# Mutations at a mixed helix-and-strand site on 2-hydroxymuconate tautomerase

The target was 2-hydroxymuconate tautomerase from Pseudomonadota, an enzyme of bacterial aromatic-compound breakdown. Its site poses two chemical problems side by side. One part is a helical surface where greasy side chains lie among charged ones, so a binder must bury hydrophobic area without stranding a charge. The other is a strand whose backbone needs hydrogen-bonding partners. Every interface and outcome below is a structure prediction model's view, not a laboratory measurement.

Target sequence: MPFVNVRITRDGVTREQKAQVIREITETLQRVLNKAPELTHIVIEEVDTDNWGYAGMTTTEYRQRTAQ

Starting binder, a 93-residue minibinder: SEEEEAQVPKFMAFPRLLYGLLLRLLPPGAVVEAEVYDSDIGGPPITLRVPPPGASPAQLAAAARRFERQLERDRRAHLRALRRRRRRRRASS

Computed backbone of the complex, before any changes:
Amino acid sequence: MPFVNVRITRDGVTREQKAQVIREITETLQRVLNKAPELTHIVIEEVDTDNWGYAGMTTTEYRQRTAQ
Amino acid sequence: SEEEEAQVPKFMAFPRLLYGLLLRLLPPGAVVEAEVYDSDIGGPPITLRVPPPGASPAQLAAAARRFERQLERDRRAHLRALRRRRRRRRASS
Repeated sequence: MPFVNVRITRDGVTREQKAQVIREITETLQRVLNKAPELTHIVIEEVDTDNWGYAGMTTTEYRQRTAQ
Repeated sequence: SEEEEAQVPKFMAFPRLLYGLLLRLLPPGAVVEAEVYDSDIGGPPITLRVPPPGASPAQLAAAARRFERQLERDRRAHLRALRRRRRRRRASS
């Protein structure tokens, strides 16, 4: 059974974009690997920029410092 | 078996397609990470990371090359895990 977990920062991703991602992942697994859609599990986790760290900074902090 | 081992290269096509899908469909400024596992193939989960926000064309190209190197490591790890499972099955029979 395929399992896909996607983590994305809360940067305006829409319900429609998430639905499209789920559809296209499922269709790709079916087309390429012959995986039945009803056996495919996909989780999308939206993460606040204060909760995603990079280079010793939160994403919020990193963007403030790099926003000249 | 040769059939089992042939499934590993076929499986590796999916992380490549997923990388492009996420770049195309999600907001370009968003930070994105994905993890992929298939219990029918086994092996360690494959992690994908989209380049940081504001990446230049050169940074995108470098990230793509790093991703391909990581996929080659993942392919080898999957083959090692498969071969280890095969040895355990023979030892248990």

In the starting design, the binder's first helix set Phe11, Phe14, Leu17, Leu18, Leu21 and Leu25 against the target's helices, around Val21, Ile25, Thr28, Leu29 and Leu33. Binder Arg24 formed a salt bridge with target Glu24. The binder's first strand, from Val31 to Asp38, ran along target residues Phe3 to Thr9 through backbone hydrogen bonds. Binder Asp38 and Asp40 reached target Lys35 and the backbone of target Met1. Each mutant below was compared with the working design, the best found up to that point.

## Gly29→Asp + Ala30→Val

These neighbors sit in the loop between the binder's helix and strand. Gly29 made a backbone hydrogen bond to target Arg63, and Ala30 rested against target Ile8. For the double mutant, the prediction was parity in affinity, and the working design stayed as it was.

Asp29 kept the backbone bond to Arg63, while Val30 touched target Val13 as well as Ile8. Elsewhere, Phe14 lost Ile25 and Leu21 lost Val21. The larger valine probably gained local contact that was offset by these losses on the helix.

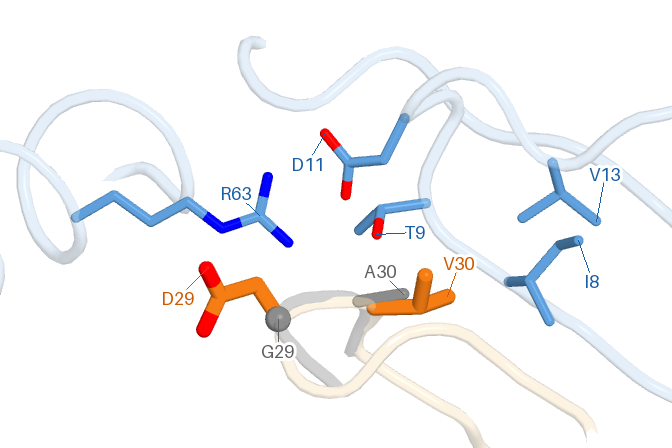
Close-up of Gly29→Asp + Ala30→Val near target residues Ile8, Thr9, Asp11, Val13 and Arg63, with old side chains gray, new ones orange and target residues blue. Here and below, any dashes link polar atoms that lie close in one sampled model; the text follows the consensus of the predictions, so the two can differ.

## Ala30→Val + Val31→Pro

Ala30 again began against target Ile8. Val31, the first strand residue, made backbone hydrogen bonds to both the backbone and the side chain of target Thr9, and also lay against Thr9 and Trp52. The pair likely made the binder neither tighter nor looser than the working design, which was kept.

Val30 now touched Val13 instead of Ile8. Pro31 kept its contact with Thr9 and Trp52 but lost both hydrogen bonds, consistent with proline having no backbone N–H. Retained side-chain contact may have softened that loss, though the pair cannot show how much each mutation mattered.

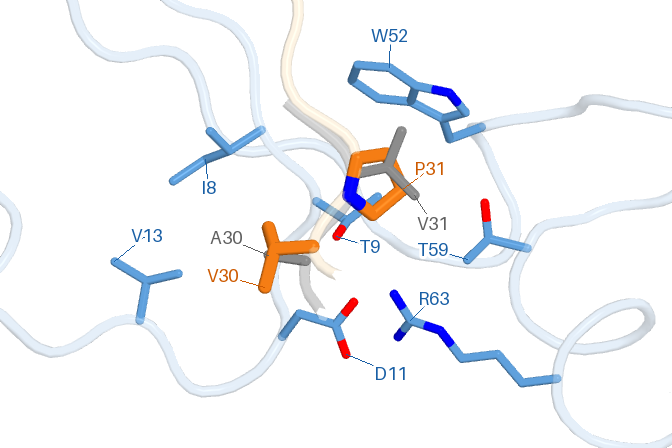
Close-up of Val31→Pro + Ala30→Val near target residues Ile8, Thr9, Asp11, Val13, Trp52, Thr59 and Arg63.

## Pro52→Lys

Pro52 lies in a later binder loop and had no lasting contact with the target. Should the binder carry lysine here, its affinity was predicted to hold steady; the working design did not change.

Lys52 only grazed target Tyr62. Such a light contact gives little reason to expect a shift in either direction.

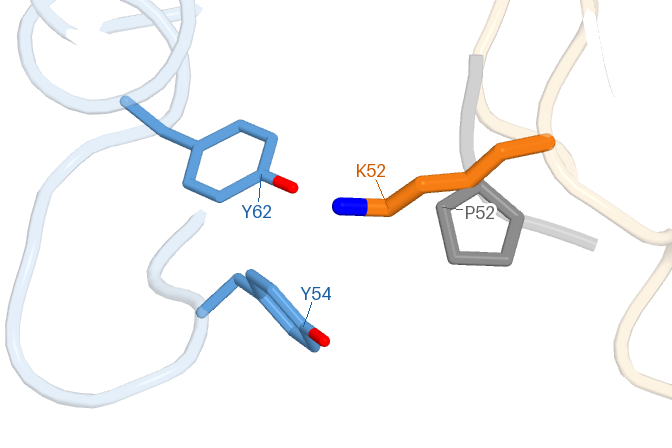
Close-up of Pro52→Lys near target residues Tyr54 and Tyr62.

## Gln7→Ala

Gln7 is near the start of the binder's helix and did not touch the target. The alanine variant was predicted to associate as readily as the working design, which remained in place.

Ala7 made no contact either. Leu17 gained target Val32 while Pro27 lost target Gln17, a small exchange. Trimming a side chain that faces away from the target probably cost nothing at the interface.

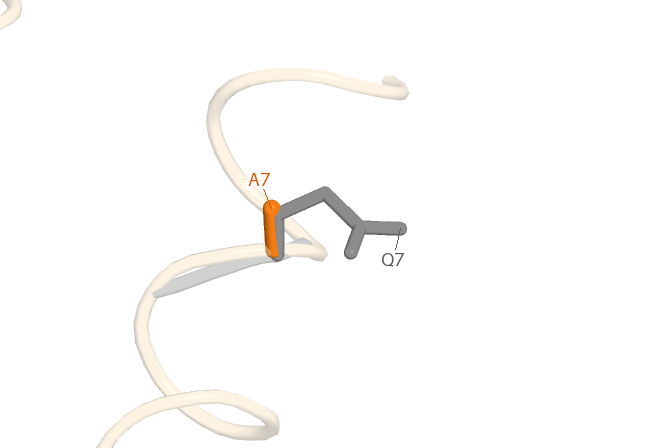
Close-up of Gln7→Ala, with no target residue close enough to be drawn.

## Gly29→Asp + Val50→Gly

Gly29 returned to aspartate, this time with a change at Val50, a loop residue without target contact. Gly29 still held its backbone hydrogen bond to target Arg63. Adding both mutations was predicted to make binding tighter, and the pair was carried forward into the working design.

Asp29 preserved the backbone bond, and Gly50 stayed clear of the target. Leu22 gained target Val6, and Pro53 gained Tyr54 and Tyr62, while Ala30 lost Ile8. The smaller, more flexible glycine may have let the nearby loop settle against the tyrosines, but neither mutation was tested alone, so the gain belongs to the pair.

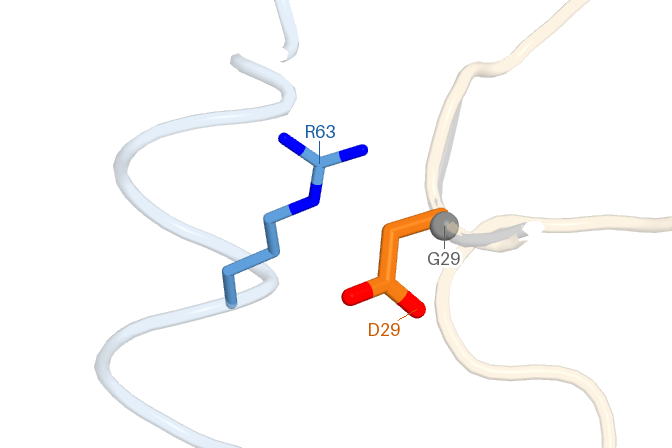
Close-up of Gly29→Asp near target residue Arg63.

## Glu33→Asp + Pro53→Phe

Glu33, on the strand, paired with the backbone of target Arg7, formed a salt bridge with its side chain, and lay against Trp52. Pro53 touched Tyr54 and Tyr62. For this double mutant, the prediction was a loss of affinity, so the working design was retained.

Asp33 kept the backbone pairing, the salt bridge and the Trp52 contact. Phe53 exchanged Tyr54 for Thr59, stayed on Tyr62 and added a backbone hydrogen bond to it. On the helix, Lys10 lost Leu33 and Phe14 lost Ile25. The local contacts do not explain the result; the distant losses may contribute, and the fault cannot be assigned to either mutation.

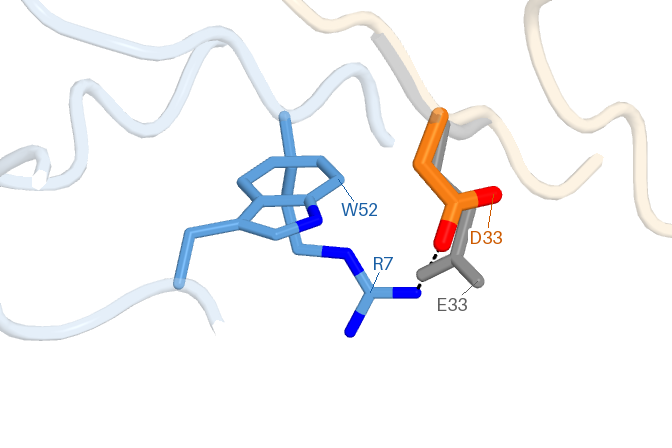
Close-up of Glu33→Asp near target residues Arg7 and Trp52.

## Ser39→Thr

Ser39 follows the binder strand. Its backbone paired with that of target Met1, and its side chain also hydrogen-bonded to the Met1 backbone. Threonine likely made the binder neither tighter nor looser, and the working design stood.

Thr39 kept both bonds and touched target Phe3. Lys10 and Phe11 lost Leu33. Threonine retains serine's hydroxyl and adds a methyl group, so the small local gain was probably balanced by the losses on the helix.

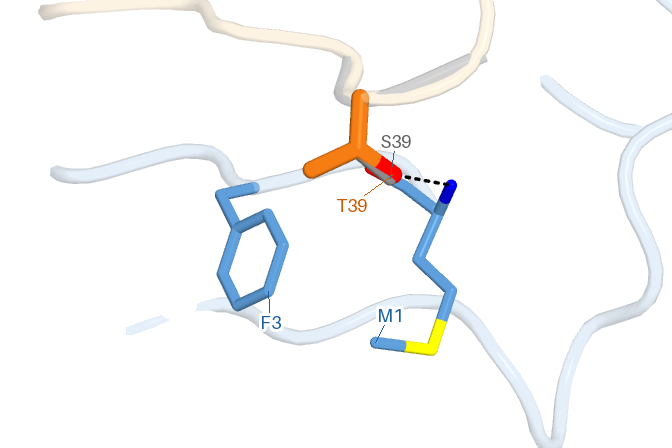
Close-up of Ser39→Thr near target residues Met1 and Phe3.

## Pro15→Val

Pro15 sits within the binder's helix, between contact residues but without touching the target itself. Should the binder carry valine here, its affinity for the target was predicted to rise. The mutation was carried forward, joining Asp29 and Gly50.

Val15 also made no direct contact. Phe14 moved from target Val4 to Leu33, Ala30 recovered Ile8, Val36 gained Val4, and Val32 lost Ile8. Proline cannot make the usual backbone hydrogen bond within a helix, whereas valine can. The likely benefit was therefore indirect, through a better-formed helix.

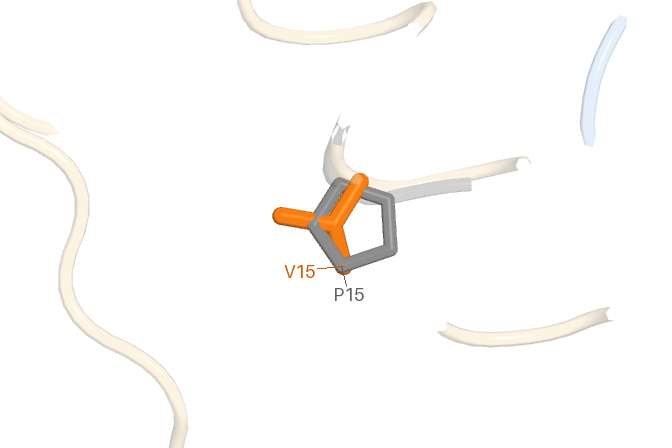
Close-up of Pro15→Val, with no target residue close enough to be drawn.

## Asp29→Ser + Glu35→Ser

Asp29 held a backbone hydrogen bond to target Arg63, and strand residue Glu35 paired with the backbone of target Asn5. The double mutant was predicted to associate as readily as the working design, which was left unchanged.

Both serines kept those backbone bonds. Val32 gained Ile8 and Ala30 lost it. Because the recorded bonds at both positions came from the backbone, changing the side chains probably disturbed little.

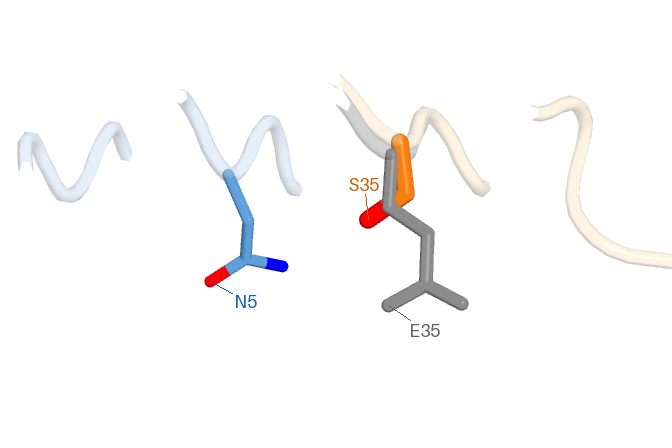
Close-up of Glu35→Ser near target residue Asn5.

## Phe11→Tyr

Phe11, early in the helix, lay against target Leu33. Adding tyrosine was predicted to make binding no different, and the working design was kept.

Tyr11 stayed on Leu33. Ile41 gained the same leucine while Lys10 lost it. Tyrosine keeps the aromatic ring, which probably preserved the contact, and its added hydroxyl found no recorded partner.

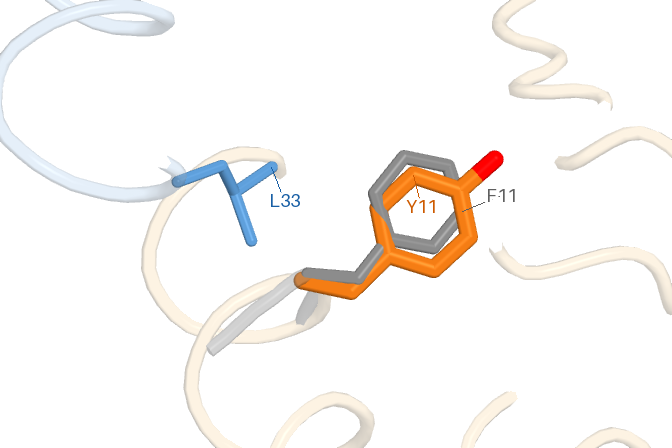
Close-up of Phe11→Tyr near target residue Leu33.

## Leu18→Ala

Leu18 pressed against target Ile25 from the middle of the helix. For the alanine mutant, the prediction was parity in affinity, leaving the working design as it was.

Ala18, being much smaller, lost Ile25. Leu22 gained Val21, Val32 gained Ile8 and Ile41 gained Leu33. These new hydrophobic contacts may have compensated for the missing one.

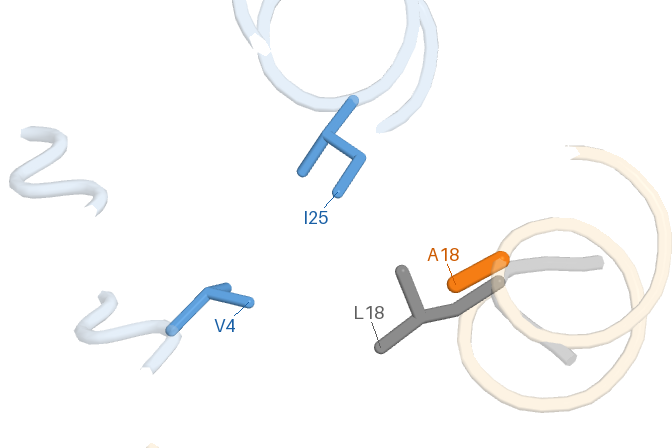
Close-up of Leu18→Ala near target residues Val4 and Ile25.

## Leu25→Ile

Leu25, near the end of the helix, touched target Gln20, Val21 and Glu24. Isoleucine likely made the binder neither tighter nor looser, so no change was carried forward.

Ile25 kept all three contacts, added target Gln17 and formed a backbone hydrogen bond to it. Leu22 gained Val21, and Ile41 gained Leu33. Leucine and isoleucine are similar in size and greasiness, which fits the level result, although the extra contacts brought no predicted benefit.

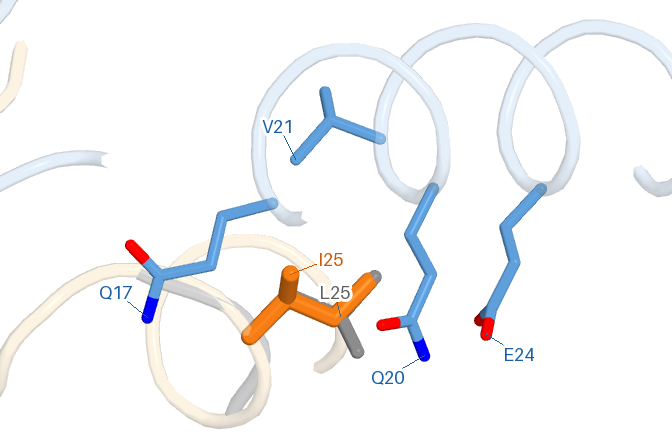
Close-up of Leu25→Ile near target residues Gln17, Gln20, Val21 and Glu24.

## Leu21→Phe + Ile41→Arg

Leu21 sat on the helix against target Glu24 and Ile25. Ile41, in the loop after the strand, came only lightly near target Leu33. Should the binder carry both mutations, its affinity was predicted to fall; the working design was retained.

Phe21 kept both of its partners. Arg41 touched nothing, and Lys10 lost Leu33. A charged arginine suits a greasy neighbor such as Leu33 poorly, which may have contributed, but the bulkier Phe21 cannot be cleared because the two were tested together.

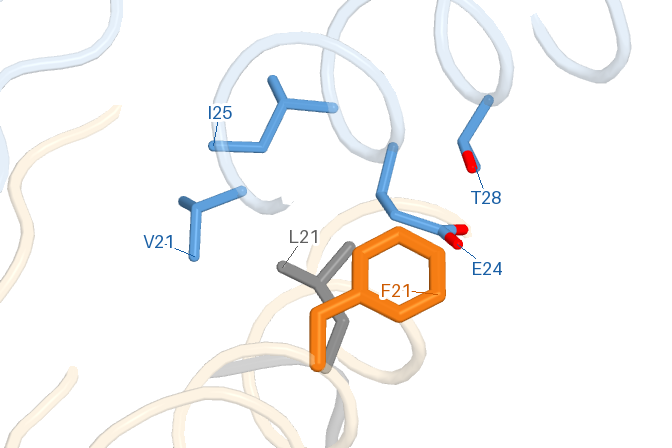
Close-up of Leu21→Phe near target residues Val21, Glu24, Ile25 and Thr28.

## Val36→Leu

Val36, on the binder strand, rested against target Val4. The leucine variant was predicted to associate as readily as the working design, which did not change.

Leu36 held the same contact. Val32 gained Ile8, and Ile41 gained Leu33. One hydrophobic side chain probably replaced another here without altering the character of the contact.

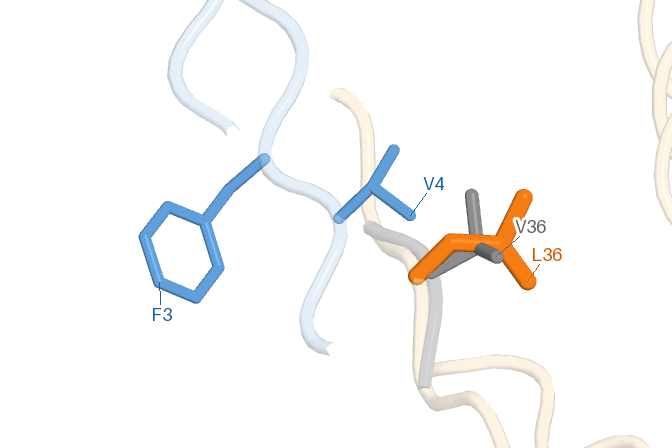
Close-up of Val36→Leu near target residues Phe3 and Val4.

## Ser39→Asp

Ser39 still made its two links to the Met1 backbone, one through its own backbone and one through its side chain. Adding aspartate was predicted to make binding no different, and the working design stood.

Asp39 lost the backbone pairing but kept the side-chain hydrogen bond. Both serine and aspartate have polar side chains able to make that bond, and its survival may have limited the cost.

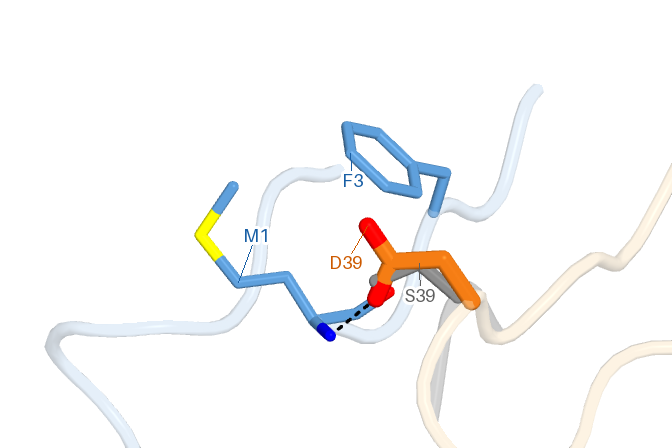
Close-up of Ser39→Asp near target residues Met1 and Phe3.

## Val31→Trp

Val31 made two backbone hydrogen bonds to target Thr9 and lay against Thr9 and Trp52. For the tryptophan mutant, the prediction was parity in affinity, and nothing was carried forward.

Trp31 kept all of these contacts, spread onto Tyr54 and Thr59, and hydrogen-bonded to Thr59. Meanwhile Pro52 lost Tyr54, and Pro53 lost both Tyr54 and Tyr62. The large aromatic ring probably took over surface that the prolines had been covering, leaving little net advantage.

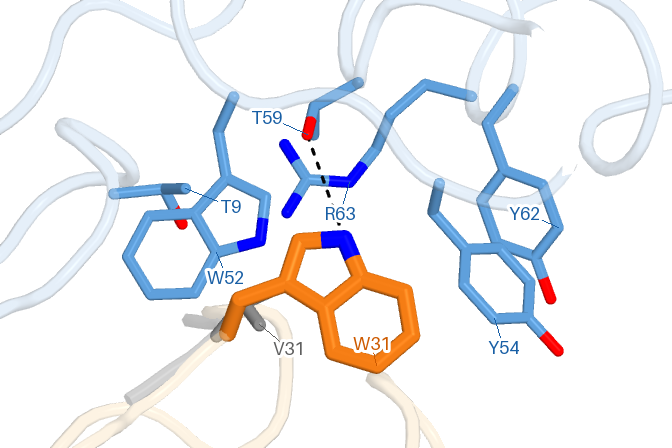
Close-up of Val31→Trp near target residues Thr9, Trp52, Tyr54, Thr59, Tyr62 and Arg63.

## Arg24→Lys + Val32→Ile

Arg24 formed the helix's salt bridge with target Glu24. Val32, on the strand, lay only loosely near target Val6, Arg7 and Trp52. The pair likely made the binder neither tighter nor looser, and the working design remained.

Lys24 lost the salt bridge despite keeping the positive charge, while Ile32 settled against Ile8. The larger hydrophobic side chain may have offset the lost ionic contact, but the pair does not separate the two effects.

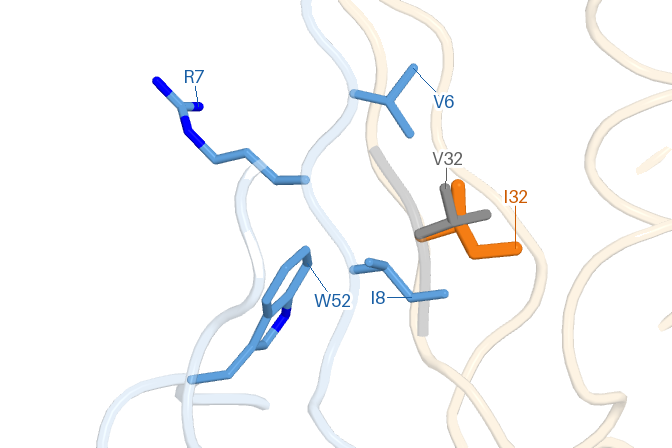
Close-up of Val32→Ile near target residues Val6, Arg7, Ile8 and Trp52.

## Ala34→Glu + Asp40→Glu

Ala34, on the strand, fitted against target Val6. Asp40, in the following loop, formed a salt bridge with target Lys35 and a side-chain hydrogen bond to the Met1 backbone. Should the binder carry both glutamates, its affinity was predicted to fall, so the working design was kept.

Glu34 lost Val6 and merely brushed Asn5. Glu40 kept the salt bridge but lost the Met1 bond. Leu22, Val32 and Ile41 gained hydrophobic contacts that evidently did not compensate. A charged side chain is a poor replacement beside Val6, which may explain part of the loss; the share due to Glu40 is unknown.

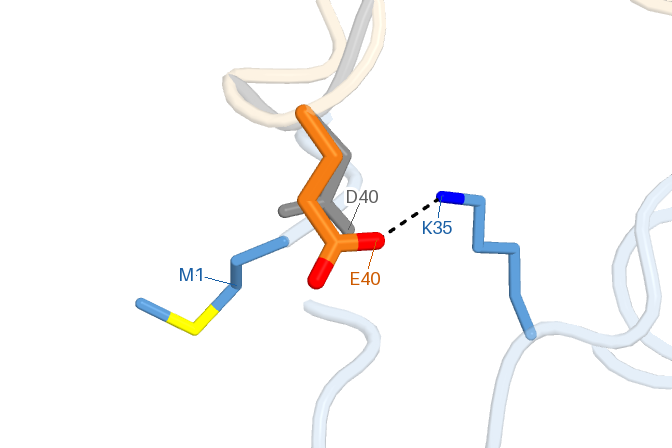
Close-up of Asp40→Glu near target residues Met1 and Lys35.

## The overall best design

The best design carried Gly29→Asp, Val50→Gly and Pro15→Val, and was predicted to bind better than the starting design.

Final binder: SEEEEAQVPKFMAFVRLLYGLLLRLLPPDAVVEAEVYDSDIGGPPITLRGPPPGASPAQLAAAARRFERQLERDRRAHLRALRRRRRRRRASS

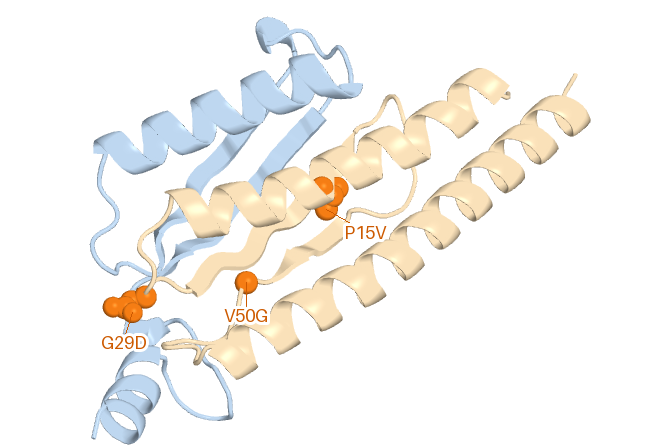
The whole final complex, with the target pale blue, the binder pale orange, and the side chains that differ from the start shown as orange spheres.

## What this target wants from a binder

The predictions favor a hydrophobic helix face against the target's Val21, Ile25, Thr28, Leu29 and Leu33. Binder positions 11, 14, 17, 18, 21 and 25 carry it. Tyrosine was tolerated at 11, alanine at 18 and isoleucine at 25, so no single one of those side chains looked decisive. Phenylalanine at 21 appeared only in a losing pair and remains doubtful. Positions 14 and 17 were never varied; their importance rests on contacts alone. Position 15 needs no target contact, yet valine was favored there over proline, a reminder that a helix's own shape can matter.

Along the strand, positions 31 to 39 supply backbone pairing to the target's first nine residues. Position 31 accepted proline and tryptophan, and 36 accepted leucine. Position 34 seems to want something small and uncharged beside Val6, though glutamate there was tested only with a second change. An acidic residue at 33 can meet Arg7. Acidic residues at 38 and 40 can meet Lys35, and aspartate at 40 also reaches the Met1 backbone. Position 39 tolerated serine, threonine and aspartate.

In the loops, position 29 offers a backbone bond to Arg63 whether it is glycine, aspartate or serine. Glycine at 50 was favored only together with aspartate at 29. Prolines at 52 and 53 can cover the target's tyrosines, but lysine at 52 was tolerated, and phenylalanine at 53 was seen only in a losing pair.

The main cautions are to avoid placing charge against greasy target residues, and not to count on extra contacts alone: several mutants gained them with no predicted improvement.